# Reading a minibinder interface on a GmrSD domain

A lysine projects from a helix of our target, offering a hydrocarbon stem to lean against and a positive charge at its tip. The target is a GmrSD restriction endonuclease N-terminal domain-containing protein from Bacteroidota.

Target sequence: MRIKVTNWKISTLIKRRDKINEQPEYQRGKVWTTEKEALLIDSLLRGIDVPKIYLRVVSNKLHDYEVADGQQRLTAIFNFHDGDFKLINKSIKGLQVGKIGDEIVGGKKFDELPSVLQDKILDSEITISIIEDCSEDEVRVLFGRLQEGITLNAAEKRNAIISSAGKHIESIVLNHNFFDKCKISKKRFKHQDYLAHVFCLMFYNNSDDLKGGLIERFYLDKSINVSLTDLRKVDKVLDLIYDIDHSGGKRIVNKFTFIDIFWFLFRNIGNKSFNVADFKLEFNKFEENRLKEKDNLKKLAGEKTQQSINLYSYIVNYDRSGSLSDSIDERAKVFDNMFLKYLN

Starting minibinder: SVPRFPPISNVAELKAVTRENIRIIAGKDDDLSQQFKALFREMLQVTDDTSPARRKELSKRLYELFIDSDNDPSPDAIRFRQGALNIILFLA

Predicted starting complex, target first:
Amino acid sequence: MRIKVTNWKISTLIKRRDKINEQPEYQRGKVWTTEKEALLIDSLLRGIDVPKIYLRVVSNKLHDYEVADGQQRLTAIFNFHDGDFKLINKSIKGLQVGKIGDEIVGGKKFDELPSVLQDKILDSEITISIIEDCSEDEVRVLFGRLQEGITLNAAEKRNAIISSAGKHIESIVLNHNFFDKCKISKKRFKHQDYLAHVFCLMFYNNSDDLKGGLIERFYLDKSINVSLTDLRKVDKVLDLIYDIDHSGGKRIVNKFTFIDIFWFLFRNIGNKSFNVADFKLEFNKFEENRLKEKDNLKKLAGEKTQQSINLYSYIVNYDRSGSLSDSIDERAKVFDNMFLKYLN
Amino acid sequence: SVPRFPPISNVAELKAVTRENIRIIAGKDDDLSQQFKALFREMLQVTDDTSPARRKELSKRLYELFIDSDNDPSPDAIRFRQGALNIILFLA
Repeated sequence: MRIKVTNWKISTLIKRRDKINEQPEYQRGKVWTTEKEALLIDSLLRGIDVPKIYLRVVSNKLHDYEVADGQQRLTAIFNFHDGDFKLINKSIKGLQVGKIGDEIVGGKKFDELPSVLQDKILDSEITISIIEDCSEDEVRVLFGRLQEGITLNAAEKRNAIISSAGKHIESIVLNHNFFDKCKISKKRFKHQDYLAHVFCLMFYNNSDDLKGGLIERFYLDKSINVSLTDLRKVDKVLDLIYDIDHSGGKRIVNKFTFIDIFWFLFRNIGNKSFNVADFKLEFNKFEENRLKEKDNLKKLAGEKTQQSINLYSYIVNYDRSGSLSDSIDERAKVFDNMFLKYLN
Repeated sequence: SVPRFPPISNVAELKAVTRENIRIIAGKDDDLSQQFKALFREMLQVTDDTSPARRKELSKRLYELFIDSDNDPSPDAIRFRQGALNIILFLA
């Protein structure tokens, strides 16, 4: 197997289009929505590089290449050049998608763009890795590794950051019995990721959404000083979560379930005792009802019991954007309404 | 800029950091300091042949003592805590 890296203009890619098999049997691309395709083209018009595409050399009469990685990006480029969709108008955090400088391109197909912008697309370069002397089985292995390498998750990136907070998170994950005995996968630093989310809640007091950008900033934040008082409180809360996880019923696996239990205990435990067994019995029933009724929000909205109000609020704030600060606050209110009675 | 304690990468570095932590608390006689000293003396017996299970046991015992230690802001206490954390991570 040999890999040759080159740069092609989009005009060259289009010229060679009929010699490229875009849909080889082993390719597992989701079909992009028209909106997602349009966002890629908007990025090209802004001069943002398209991620590297991998082409495998094939020996057949129909094609010179097949796409090993990057099928959706290629398809979006070809579909826009064909006139299959129009660019969109959308405001995203102050960025006006569909406006390039003073030019309004939203609602336009390729042929309706000014020639300067058509040329900007066609003259854009894409990095192409050409894979030679490679079997189909070898490309399936390589494609899997490239997907993992290209799609490093935020937790994997954070684990490479050398930080004081990161060291404390790692030490807890390696040594606390909850992480040793839980059913949460150890793969891809998932334990560290869960703990990092609740550390962000602890240190930022839920002042911003728990998105990957905030958690990465937390690892880099030189003003964060994890005190022994903080560590003792985390240790105590994790001991209680261990007891909850081992008191029967469903094991804790979901990130928002972990976050909500942790945040409830962290805010409310103080020097109190906690009735783990009775909490877990009620929590198991609540989780059963959440799963049963998650598709019945209209019915729940019509019911007037406190149980139905709590369940509705939790589902709405769990199944939509559960990492949002407001969603975490609303779920925390539901937890307080239901479970404060188990603190003594 | 003064380098922080780098990660421990071998047994020789483990012993060097362990000896420095013993030195920092050498003059302290409280019960927690005595427990740290005893545990660090066990860690000075670690070799490349020490089992993973024994290393994990030592790491866990140090972690448990570490969370009970004080928040003394002095430079020596900060160095002690940084050293202890690096030992925990190496042994685990």

That lysine is Lys167. The site spans two mostly helical stretches of the target, Lys167 to Asp180 and Ser227 to Asp235; every residue here numbered 92 or below is the binder's. All structures and outcomes are computed rather than measured. Each round ranks a variant against the template, the best design so far.

## Round 1

Which way does Lys56His/Ala92Ser shift affinity? Sharply downward, the prediction says, so the template stays.

In the template, Lys56 on helix 3 forms a salt bridge with the target's Asp180, and the terminal Ala92 rests on Leu174. The variant has no reliable placement. Histidine is shorter and mostly uncharged, and serine is more polar, so either edit could be responsible.

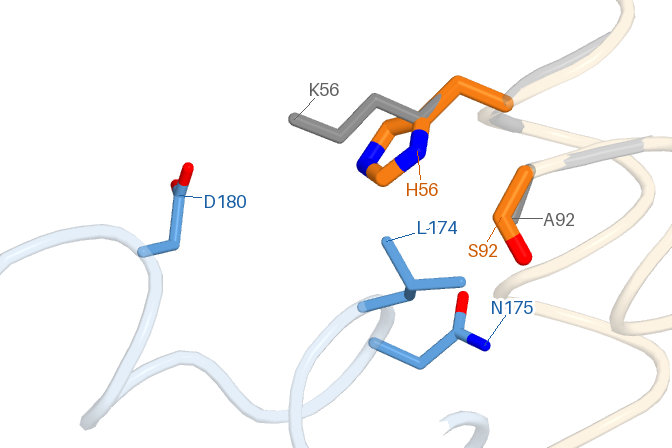
Lys56His/Ala92Ser overlaid on the template's pose, with old side chains gray, new ones orange, and target Leu174, Asn175 and Asp180 blue. Throughout, dashed lines are the polar contacts of just the one model drawn; a bond that most other predictions lack is treated as absent in the text.

## Round 2

Would Leu89Ala hurt the binder's grip? Yes, predicted binding weakens greatly, and leucine stays.

From helix 4, Leu89 lies against the target's Lys167, Glu170 and Ser171. With alanine, the binder cannot be placed with confidence. A methyl group probably falls short of the surface that leucine covers.

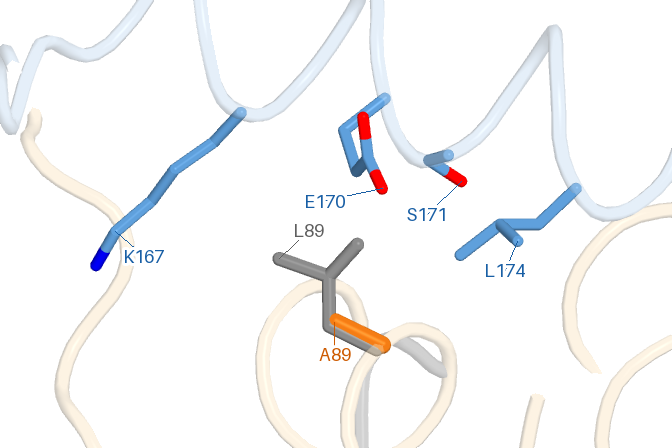
Leu89Ala overlaid on the template's pose beside target Lys167, Glu170, Ser171 and Leu174.

## Round 3

Would Ile67Trp/Arg81Leu be preferred over the template? No, the template is predicted to bind far better.

Ile67 touches the target's Asp235 and hydrogen-bonds through its backbone to Arg232, while Arg81 leans on Leu228. No dependable pose emerges for the variant. Tryptophan may be too bulky here, though the arginine's loss could also matter.

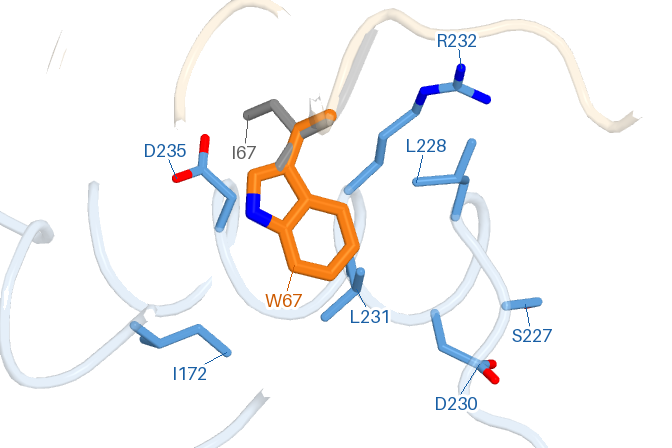
Ile67Trp overlaid on the template's pose near target Leu231, Arg232 and Asp235.

## Round 4

Where does Arg41Glu/Ser59Arg send affinity? Far downward in the prediction, and neither edit is kept.

Arg41, on helix 2, makes no lasting target contact, whereas Ser59 hydrogen-bonds to Asn175. The variant's docking is uncertain. Crowding by the long arginine at 59 is plausible, but the charge reversal at 41 might also disturb the binder itself.

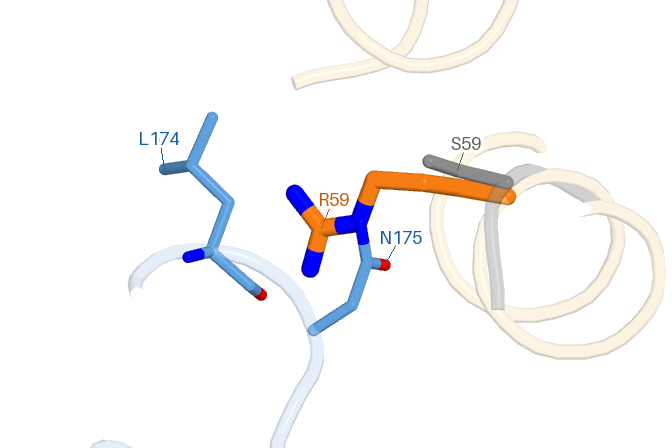
Ser59Arg overlaid on the template's pose beside target Leu174 and Asn175.

## Round 5

Would Ser69Glu loosen the binder's hold? Yes, modelled binding is much weaker, so the template stands.

Ser69, in a loop, bonds through its backbone to the target's Arg232. Glutamate might seem a natural partner for arginine, yet no convincing complex forms. The contacts do not explain this loss.

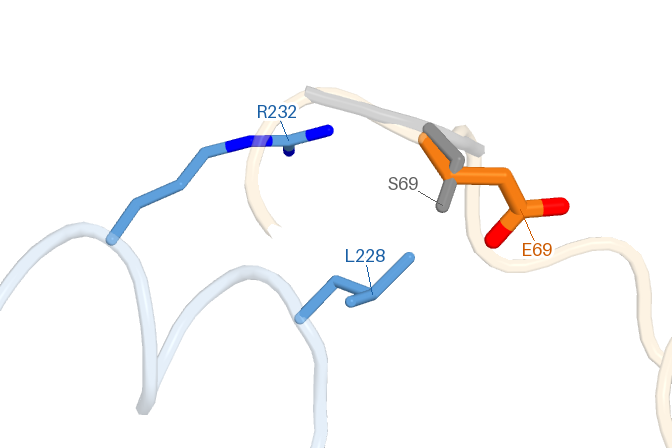
Ser69Glu overlaid on the template's pose beside target Leu228 and Arg232.

## Round 6

Would Phe5Tyr/Leu85Glu engage the target better than the template? No, the prediction strongly favors the template.

Phe5 only grazes the target's Lys167, while Leu85 nestles against Lys167 and His168. The variant finds no settled position. Burying a carboxylate at 85 may cost more than the nearby lysine repays, although the tyrosine's effect cannot be separated out.

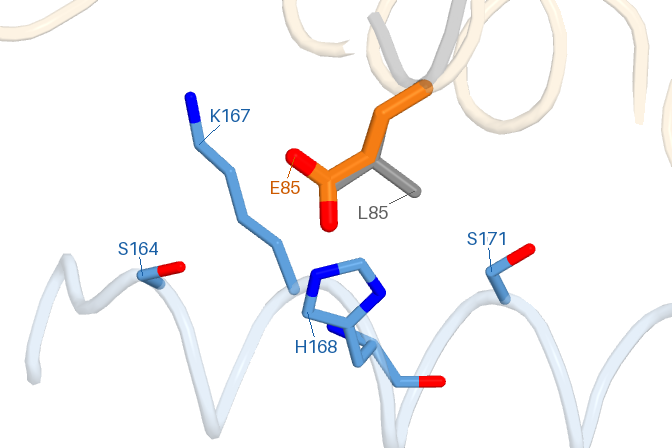
Leu85Glu overlaid on the template's pose near target Lys167 and His168.

## Round 7

In which direction does Arg4Glu/Ser69Leu move affinity? Upward, by prediction, and this variant becomes the template.

Arg4 has no steady partner on the target, but Glu4 forms a salt bridge with Lys167. Leu69 keeps serine's backbone bond to Arg232, while the binder's Asp68 loses its own. The new charge pair is a plausible reason for the gain, but neither edit is tested alone.

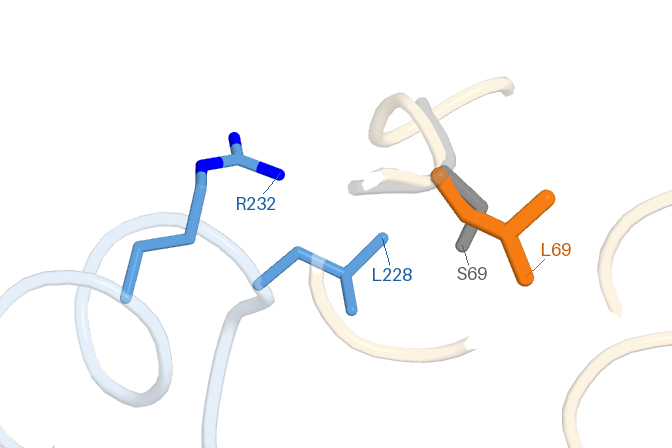
Ser69Leu beside target Leu228 and Arg232.

## Round 8

Would Tyr63Trp/Leu85Phe hurt the grip? Yes, severely in the prediction, and both edits are dropped.

Tyr63 sits against the target's Ile172 and Asn175 and hydrogen-bonds to Asp235; Leu85 meets Lys167 and His168. With both enlarged, no trustworthy pose remains. One or both sites may lack room for the new ring.

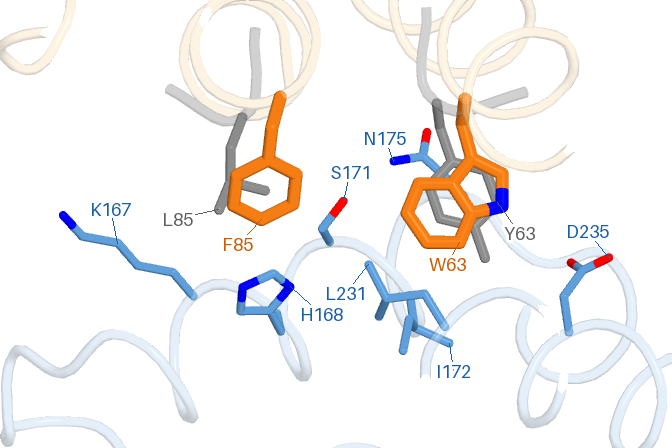
Tyr63Trp/Leu85Phe among target Lys167, His168, Ile172, Asn175 and Asp235.

## Round 9

Which way does affinity go with Glu4Gly/Leu85Met? It is expected to drop steeply, leaving the template unchanged.

Glycine cannot make Glu4's salt bridge with the target's Lys167, and methionine replaces the branched leucine against Lys167 and His168 with a more flexible chain. Either change could explain why the variant has no clear placement.

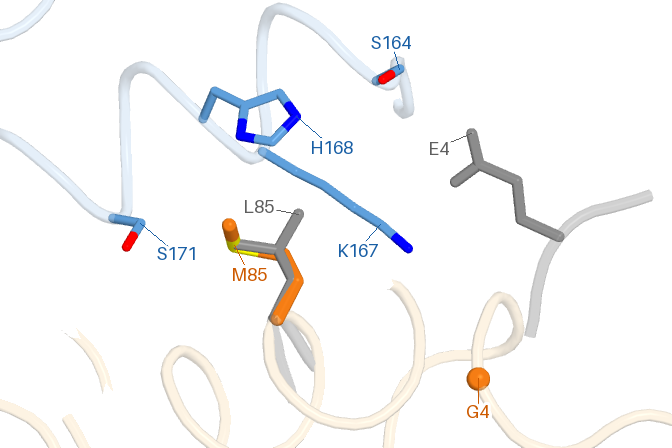
Glu4Gly/Leu85Met near target Lys167 and His168.

## Round 10

Would Phe5Ser/Lys60Glu be preferred? No, the template keeps a wide lead in predicted binding.

Phe5 merely brushes the target's Lys167, but Lys60 hydrogen-bonds to Asn177 and, through its backbone, to Asn175. The variant's pose is unresolved. Glutamate's side chain cannot donate a hydrogen bond as lysine's does, which may matter, as may losing the ring at 5.

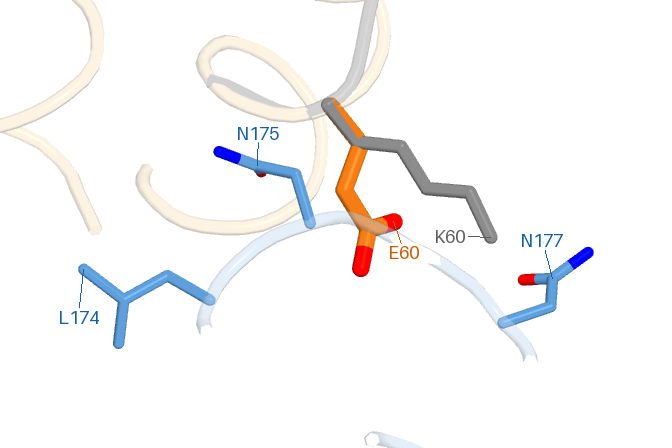
Lys60Glu overlaid on the template's pose beside target Leu174, Asn175 and Asn177.

## Round 11

Would Lys56Arg/Lys60Asn weaken the hold? Yes, computed binding falls a long way, and both lysines stay.

In this template, Lys56 only skims the target's Leu174, Asn175 and Asp180, while Lys60 bonds to Asn175 and Asn177. The variant does not dock reliably. Asparagine may be too short to reach Asn177, though arginine at 56 could share responsibility.

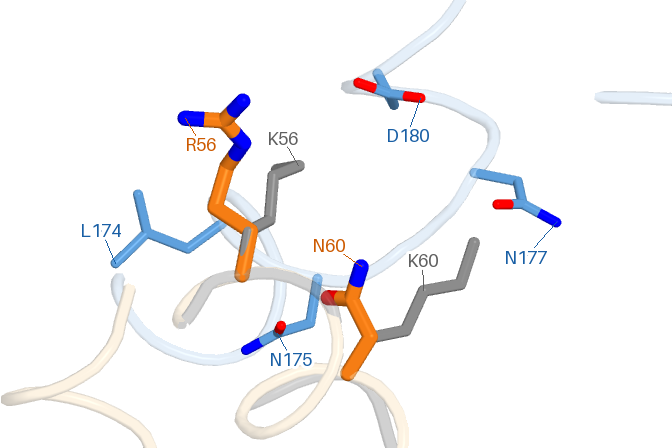
Lys56Arg/Lys60Asn overlaid on the template's pose near target Asn175, Asn177 and Asp180.

## Round 12

Would Phe66Thr/Leu89Gln outdo the template? No, the template is expected to bind far better.

Phe66 spans the target's two stretches, touching His168 and Leu228, and Leu89 covers Lys167, Glu170 and Ser171. Their polar replacements yield no credible pose, probably because nonpolar packing is lost at one or both positions.

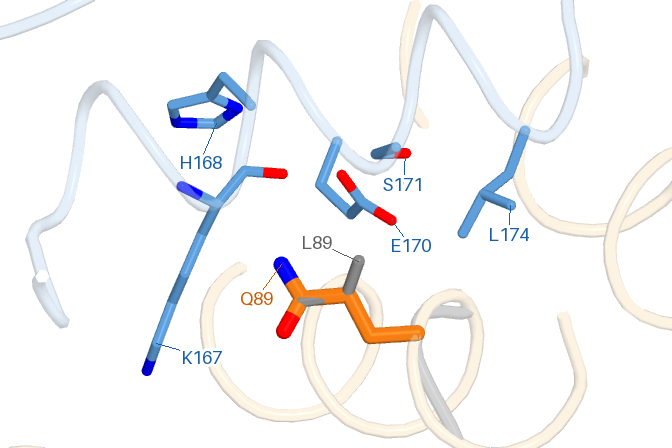
Leu89Gln overlaid on the template's pose beside target Lys167, Glu170 and Ser171.

## Round 13

How does Asn71Asp shift affinity? Predicted affinity rises, and Asp71 joins the template.

Asn71 simply rests on the target's Leu228. Aspartate also touches Ser227 and hydrogen-bonds to Leu228's backbone, while the binder's Leu69 settles against Leu228. A target helix begins here, and the exposed backbone NH groups at a helix start suit a negative side chain, a likely reason for the gain.

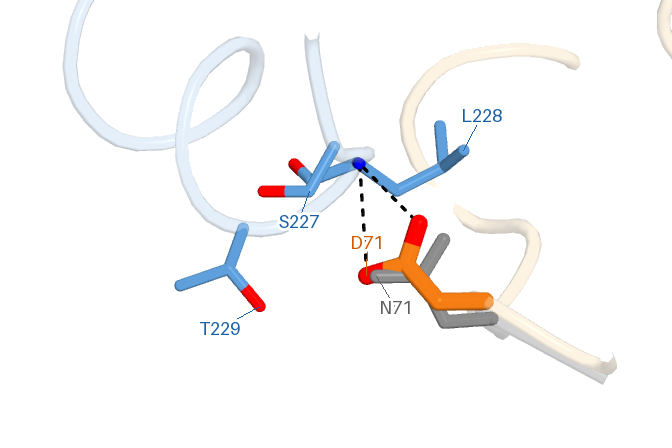
Asn71Asp beside target Ser227, Leu228 and Thr229.

## Round 14

Would Phe5Leu/Ile67Leu hurt the grip? No, it is predicted to improve, and both edits carry forward.

Position 5 still only grazes the target's Lys167. Leu67 keeps isoleucine's contacts with Asp235 and Arg232 and adds Leu231. Elsewhere, Phe66 reaches Leu231, Tyr63 meets Ser171, and Glu4's salt bridge with Lys167, which varies between models, is present again. Leucine's different branching may seat helix 3 better, though the edits are not separated.

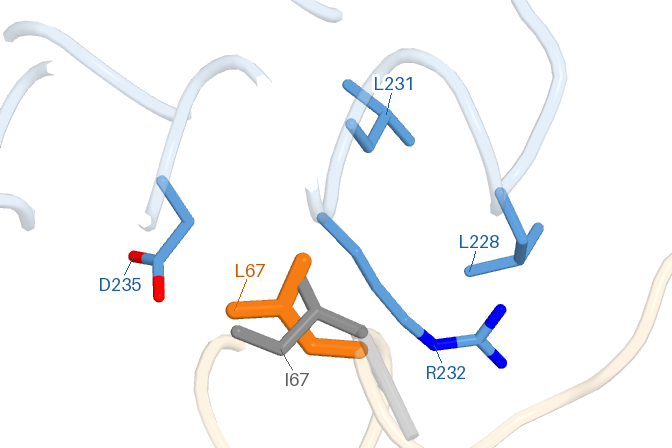
Ile67Leu among target Leu228, Leu231, Arg232 and Asp235.

## Round 15

Would Asp71Lys be preferred over the template? No, predicted binding is far better with aspartate, which stays.

Lysine hydrogen-bonds to the target's Thr229 but gives up the contacts with Ser227 and Leu228, including the backbone bond. Leu69 also comes off Leu228. Aspartate over asparagine, and lysine far below aspartate, is consistent with a helix start that favors negative charge.

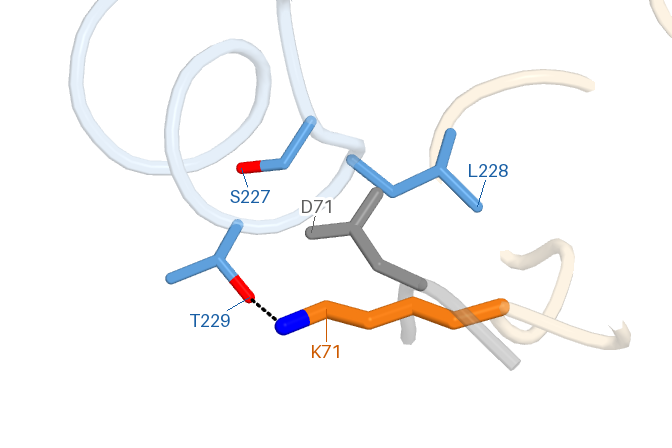
Asp71Lys beside target Ser227, Leu228 and Thr229.

## Round 16

Where does Lys60Arg/Leu69Arg take affinity? Steeply downward in the model, so the template holds.

Arg60 still bonds to the target's Asn177 and Asn175's backbone, but its own backbone bond to Asn175 goes. Arg69 keeps the backbone bond to Arg232 without leucine's packing against Leu228, and Tyr63 leaves Ser171. New hydrogen bonds, from Lys56 to Leu174's backbone and from Asp71 to Thr229, apparently do not compensate.

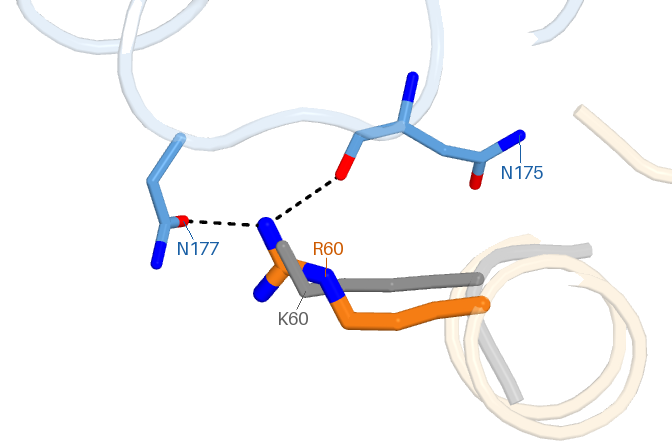
Lys60Arg beside target Asn175 and Asn177.

## Round 17

Would Glu4Asp/Tyr63Asn loosen the hold? Yes, predicted binding weakens greatly, and neither edit is kept.

The shorter Asp4 loses the salt bridge with the target's Lys167. Asn63 hydrogen-bonds to Ser171 and still touches Asn175, but no longer covers Ile172. Lys60's backbone bond to Asn175 and Phe66's contact with Leu231 also disappear. Lost reach at either position may be the cause.

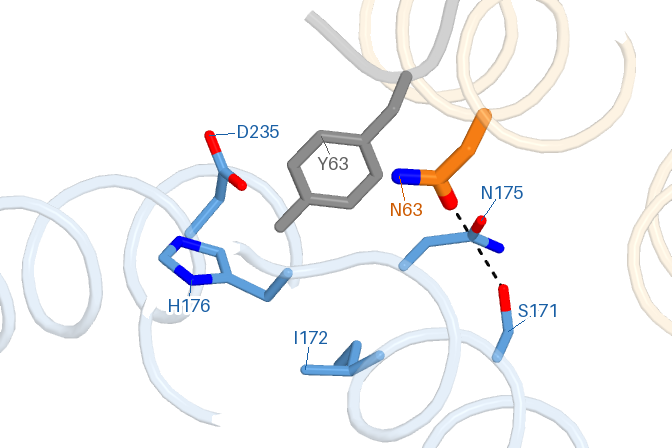
Tyr63Asn near target Ser171, Ile172 and Asn175.

## What does this target want?

The best design of the series carries Arg4Glu/Phe5Leu/Ile67Leu/Ser69Leu/Asn71Asp. Its interface is confidently modelled, and it is predicted to bind far better than the start.

Final sequence: SVPELPPISNVAELKAVTRENIRIIAGKDDDLSQQFKALFREMLQVTDDTSPARRKELSKRLYELFLDLDDDPSPDAIRFRQGALNIILFLA

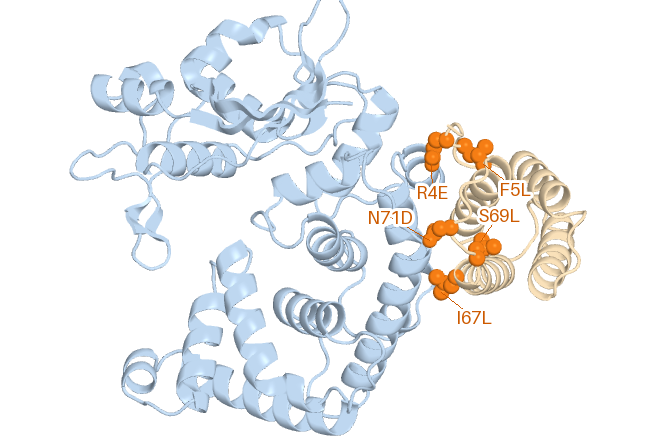
The final complex, with the target pale blue, the binder pale orange and side chains that differ from the start as orange spheres.

The predictions favor a closely fitted, largely nonpolar center. On helix 3, Tyr63 covers the target's Ile172, Phe66 links His168 with Leu228 and Leu231, and Leu67 meets Leu231, with the loop's Leu69 against Leu228. On helix 4, Leu85 and Leu89 lie along Lys167 and its neighbors.

Around that center they favor well-placed polar groups: Glu4 and Asn86 at the target's Lys167, Lys56 near Asp180, Lys60 at Asn175 and Asn177, and Asp71 at the backbone of Leu228.

Single edits argue against alanine at 89, glutamate at 69 and lysine at 71. Paired edits suggest, less certainly, avoiding much larger side chains at 59, 63, 67 and 85, small polar ones at 63 and 66, a shorter residue than glutamate at 4, and replacements for either lysine at 56 or 60.